Mutations in a minibinder against EutN

The target is the bacterial ethanolamine utilization protein EutN: MIKATVLGPVWATKRLDGFPSGALLEVQRDETAERYVALDHLGSGPGDHVLVALGSAVAHHLPGSTPADALIIGVIDPPAPSATPNPQ

The starting binder is a 94-residue miniprotein: DLVIEEELPVLFPLEDGTVLPPRMVMKNPSAELLRLRRRLRRLLRILARDGDNAAALAEFIRTMGEAARIYRERGEPDGFRIYFREATEEERRQ

Predicted complex (target, then binder):
Amino acid sequence: MIKATVLGPVWATKRLDGFPSGALLEVQRDETAERYVALDHLGSGPGDHVLVALGSAVAHHLPGSTPADALIIGVIDPPAPSATPNPQ
Amino acid sequence: DLVIEEELPVLFPLEDGTVLPPRMVMKNPSAELLRLRRRLRRLLRILARDGDNAAALAEFIRTMGEAARIYRERGEPDGFRIYFREATEEERRQ
Repeated sequence: MIKATVLGPVWATKRLDGFPSGALLEVQRDETAERYVALDHLGSGPGDHVLVALGSAVAHHLPGSTPADALIIGVIDPPAPSATPNPQ
Repeated sequence: DLVIEEELPVLFPLEDGTVLPPRMVMKNPSAELLRLRRRLRRLLRILARDGDNAAALAEFIRTMGEAARIYRERGEPDGFRIYFREATEEERRQ
């Protein structure tokens, strides 16, 4: 399992039959900058820091024709509320 | 509104030595959602010890999807979350 940052949604023109109900998000691995397409059931969004399952165990349980090769397991806690004011 | 938040006594080790205890959050869970939560808790324990367990991962994917589907149908897509935090120094000594 790896740590990654959500970059944003992956847009598709057509949903694939049998695809699990969830979002496809592009994530970037923190240490390598490698990018993956991950299935997200949790409503993660851009900038979220996430724990991602990769590898053969994930590949066996995603649709074989899908561009997804990863699963978001959960969100790594956002920083504590910052003393930094709003960016407005 | 009722929010059930549970930190699990499980430490997810990563290859870089980081250890991440999980926390599950469910808003207004039905009895079915509580049953799914118990199953997810068990599966997280298995995956923390054996991250390559294909059967546990498959069941986890399906169970997560079922809980998420229920919340989406209720109009509450943010009603189910799993969070991870960094372990304390005491927890890392284990």

The site on EutN is a largely hydrophobic surface formed by strand residues L51 and L71 to I76, with M1, K3, H41, L42 and D77 around it. The binder pairs its fourth strand with the target backbone at V75 and D77 and lays its second helix alongside. All structures and binding outcomes here are predicted from computer models, and none is measured. Each mutant is made from and compared with the parent sequence, the best design up to that point.

Problem: What do A68N in the second helix and F84A in the fourth strand do together?

Solution: They are predicted to weaken binding. A84 keeps the backbone pairing but gives up the phenyl ring's packing against target L51, I73, G74 and I76. N68 stays against target H41 and adds a hydrogen bond to its backbone. The missing ring is the likelier cause, though the two effects are not separated.

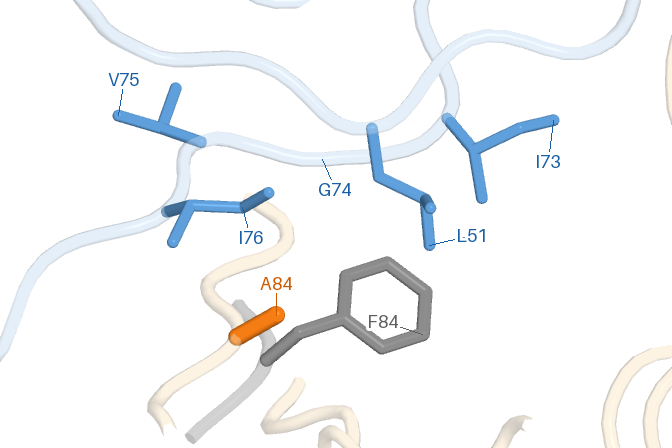
F84A, with the old side chain in gray, the new one in orange and target L51, I73, G74, V75 and I76 in blue. In every panel, a dashed line is a polar contact in that particular model; the text counts only contacts that most of the models share.

Problem: How does T18Y, in the third strand, fare?

Solution: Predicted binding is about unchanged, and the parent sequence stays. T18 only grazes target K3, and the larger tyrosine finds no lasting partner. Elsewhere, binder E86 gains a salt bridge to K3, while binder L57 leaves target A57.

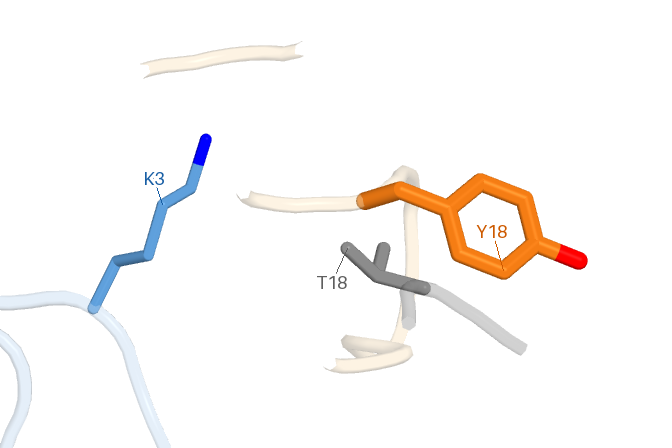
T18Y beside target K3.

Problem: What follows from P21V in the third strand and G51L in a loop?

Solution: The pair is predicted to strengthen binding, and this mutant becomes the parent sequence. The new leucine rests against target M1, where glycine has no stable contact, and binder T18 now packs and hydrogen-bonds with target K3. Position 21 stays out of the interface. Covering the methionine plausibly helps, but so might replacing a proline within a strand.

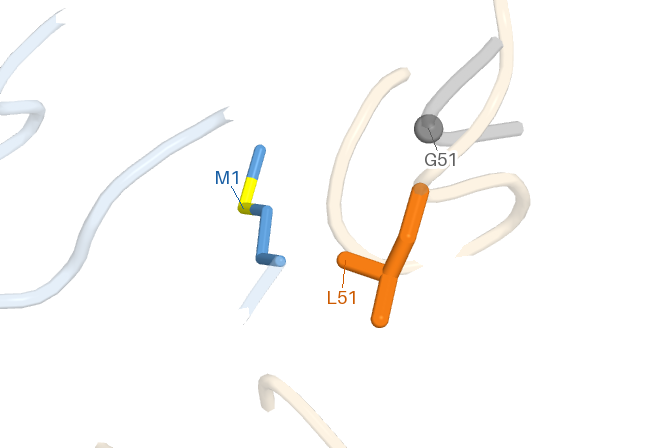
G51L beside target M1.

Problem: Does L20I, which swaps isomers in the third strand, matter?

Solution: It is predicted to impair binding. Leucine spans target L51 and I76, whereas isoleucine reaches only L51. Packing also lapses between binder T18 and target K3, and between binder L47 and target M1. Branching nearer the backbone appears to suit this spot less well.

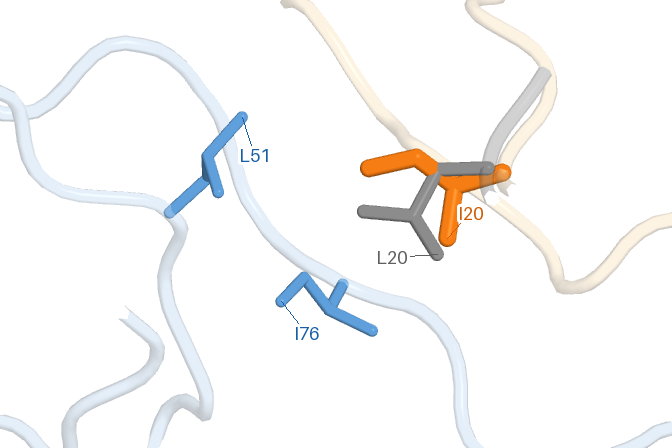
L20I with target L51 and I76.

Problem: What happens when M64F puts a ring on the second helix?

Solution: The mutation is predicted to destabilize the complex. F64 retains target H41 and L42 and adds I73, but binder F80 and I82 lose their packing against target L42 and G74, respectively. The rigid ring may crowd the neighboring strand.

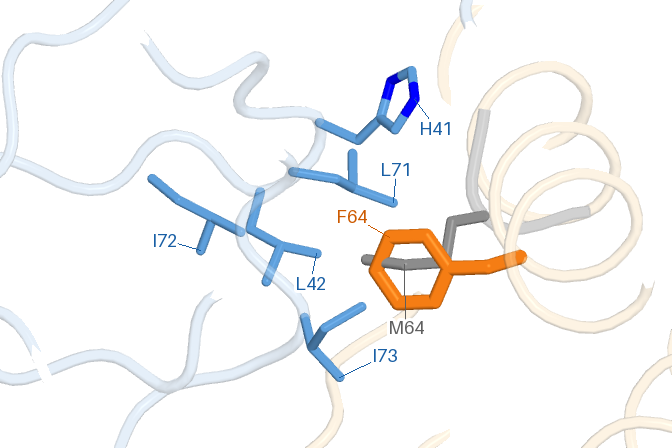
M64F among target H41, L42, L71, I72 and I73.

Problem: What is the effect of A68G in the second helix with Y83M in the fourth strand?

Solution: Modelled binding holds level, and neither is kept. Glycine only brushes target H41, which alanine sits against, while methionine takes over the tyrosine's contact with target V75. That contact does not seem to need a ring.

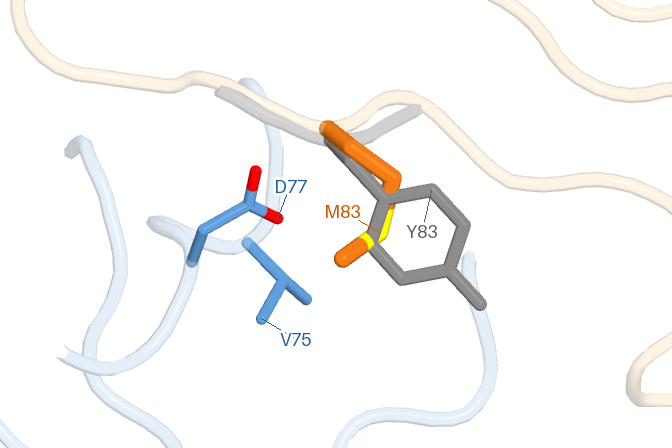
Y83M near target V75 and D77.

Problem: What does the larger ring of F84W do?

Solution: It leaves predicted binding much the same, so F84 stays. Tryptophan covers the same target L51, I73, G74 and I76 and adds a hydrogen bond to the I73 backbone. There appears to be room for it, but no net reward.

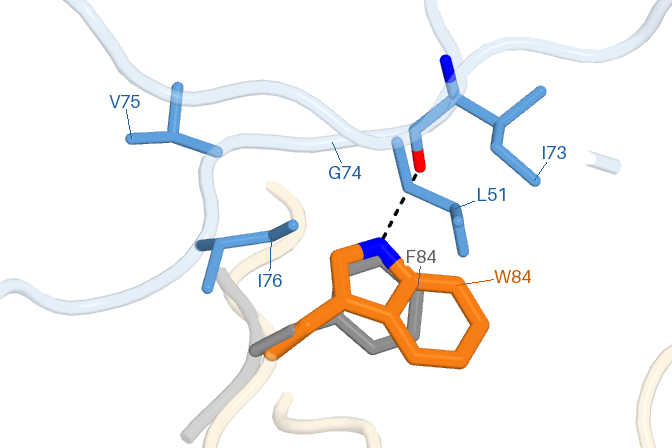
F84W with target L51 and I73 to I76.

Problem: How does the third strand respond to L20S?

Solution: This mutation is predicted to weaken binding. The small polar serine loses target L51 and I76, and nearby binder T18 lets go of target K3. A new salt bridge from binder E15 to target R29 apparently cannot compensate. As with L20I, the leucine's hydrophobic reach seems important.

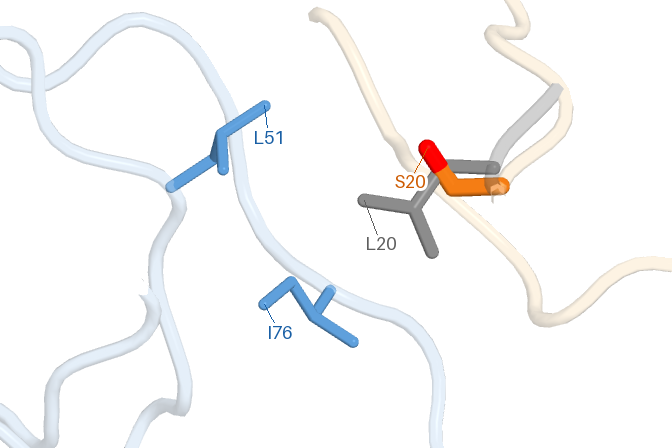
L20S with target L51 and I76.

Problem: What comes of combining M64L and F84L?

Solution: The complex is predicted to be about as stable, and the parent sequence stands. L64 keeps target H41 and L42 and adds L71, which binder F60 also regains. L84 loses target I73 but holds L51, G74 and I76. Either both leucines are tolerated, or a gain at one offsets a loss at the other.

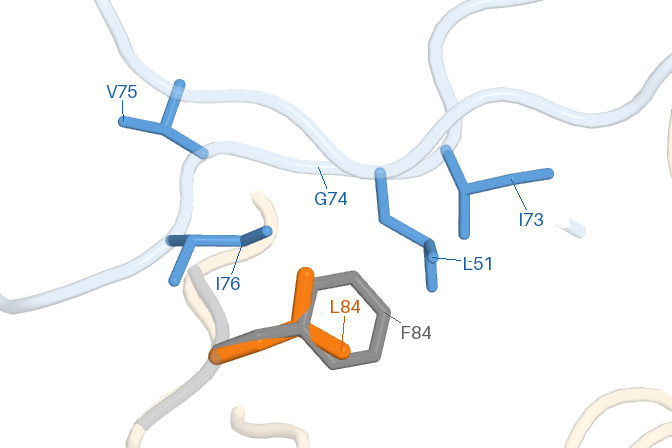
F84L with target L51 and I73 to I76.

Problem: What about L14A in the binder's second strand with L51P in its loop?

Solution: Little change in binding is predicted, and neither is carried forward. A14 still touches target K3 but no longer target L51, while proline preserves the contact with target M1. Binder E15 gains a backbone hydrogen bond to M1 and a salt bridge to target R29, which may balance the lost packing.

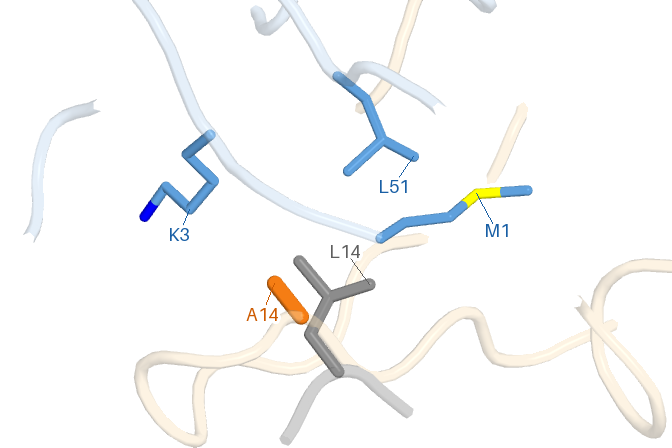
L14A near target M1, K3 and L51.

Problem: How do A58L in the second helix and R85V in the fourth strand perform?

Solution: Together they are predicted to impair binding. Their own contacts do not explain it: position 58 still meets target H61, and position 85 still only skims target D77. Elsewhere, binder R23 loses its salt bridge to D77 and binder A68 loses target H41, so the cost may be indirect.

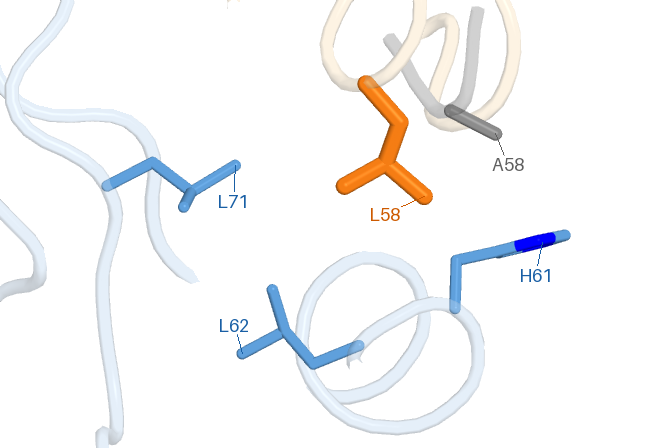
A58L near target H61, L62 and L71.

Problem: What does reversing a loop charge with D16K do?

Solution: It is predicted to be roughly neutral for binding, so D16 remains. Aspartate forms a salt bridge with target K3 while lying near the like-charged target E31; lysine pairs with E31 instead. With both charges on offer, either sign seems to find a partner.

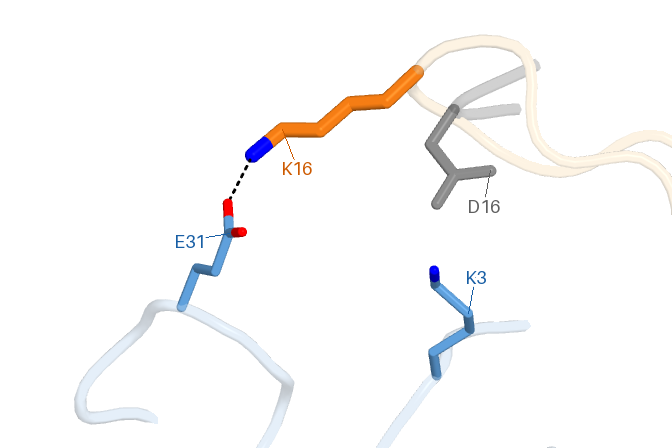
D16K with target K3 and E31.

Problem: How does F84I compare with the parent sequence?

Solution: It is predicted to destabilize the complex. Isoleucine keeps the strand pairing but loses target I73, and binder L20 slips off target I76. The F84L mutant also loses that I73 contact without a net penalty, so the difference may lie in isoleucine's branching, or in the M64L that accompanies the leucine.

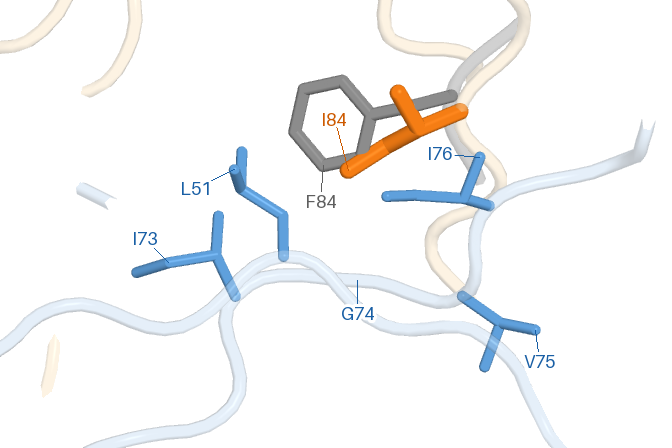
F84I with target L51 and I73 to I76.

Problem: What results from L57G and M64I, both in the second helix?

Solution: They are predicted to weaken binding. Glycine gives up the leucine's packing against target A53 and V58, and I64 trades target H41 and L42 for I73. Both new residues also favor helices less than those they replace, so either could be responsible.

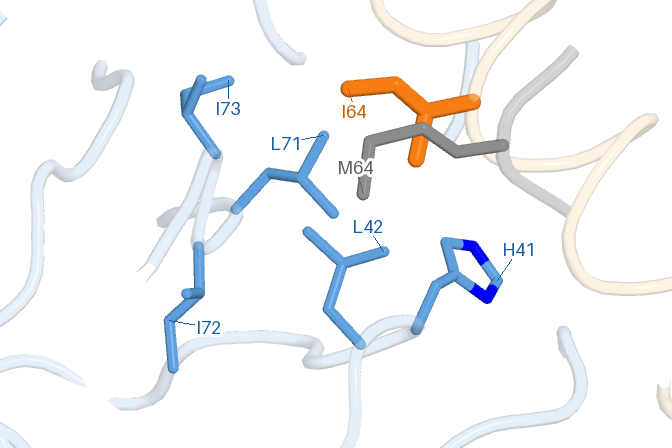
M64I among target H41, L42, L71, I72 and I73.

Problem: What does I61S, a small polar replacement in the second helix, do?

Solution: It is predicted to improve binding and joins P21V and G51L in the parent sequence. Serine keeps the isoleucine's contact with target L71 and hydrogen-bonds to target H41 through both side chain and backbone. Binder M64 gains target L71, and binder I82 gains target L42. The smaller residue may let the helix settle closer while giving the histidine a polar partner.

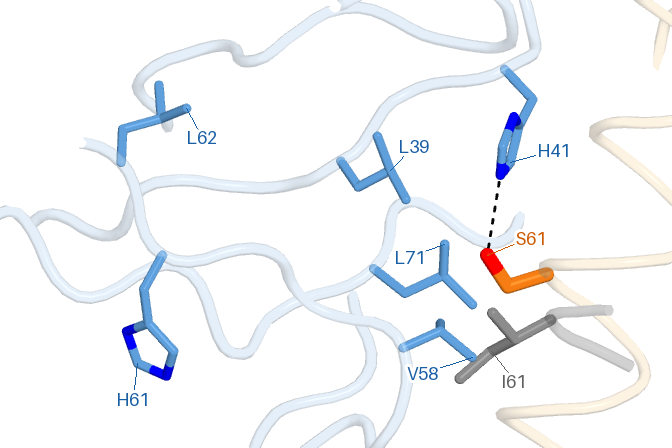
I61S among target L39, H41, V58, H61, L62 and L71.

Problem: What is the effect of L44F in the first helix with M64Q in the second?

Solution: Predicted binding stays about level, and neither is adopted. F44 only just reaches target I73, from a position with no regular contact before. Q64 keeps target H41 but exchanges packing against L42 and L71 for hydrogen bonds to the target backbone at I72 and I73, possibly an even trade.

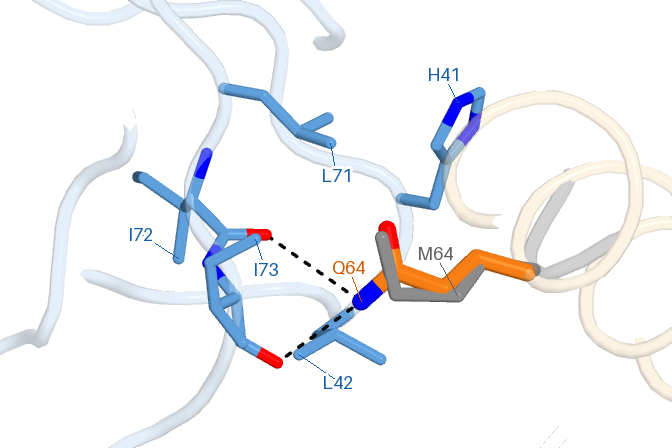
M64Q among target H41, L42, L71, I72 and I73.

The best design carries P21V, G51L and I61S and is predicted to bind far better than the start: DLVIEEELPVLFPLEDGTVLVPRMVMKNPSAELLRLRRRLRRLLRILARDLDNAAALAEFSRTMGEAARIYRERGEPDGFRIYFREATEEERRQ

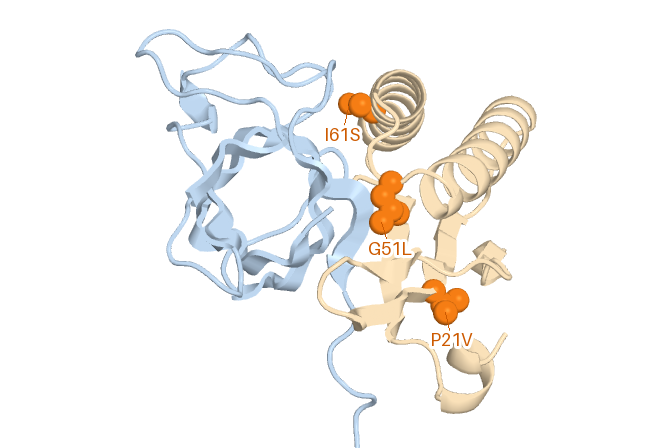
The whole final complex, with the target in pale blue, the binder in pale orange and the side chains that differ from the start as orange spheres.

The predictions favor a binder that pairs its backbone at positions 82 and 84 with target V75 and D77 and covers the adjacent hydrophobic surface. Binder position 84 suits phenylalanine or tryptophan, with leucine tolerated alongside M64L, and position 20 suits a leucine spanning target L51 and I76. On the second helix, they favor serine at 61 to hydrogen-bond with target H41, and methionine at 64, where leucine and glutamine hold level in double mutants. Leucine at binder position 51, against target M1, is favored together with valine at 21, while position 16 accepts either charge.

The predictions argue against isoleucine at binder positions 20 or 84, serine at 20 and phenylalanine at 64. They also disfavor the pairs A68N with F84A, A58L with R85V, and L57G with M64I. On this surface, the shape of a side chain appears to matter as much as its hydrophobicity.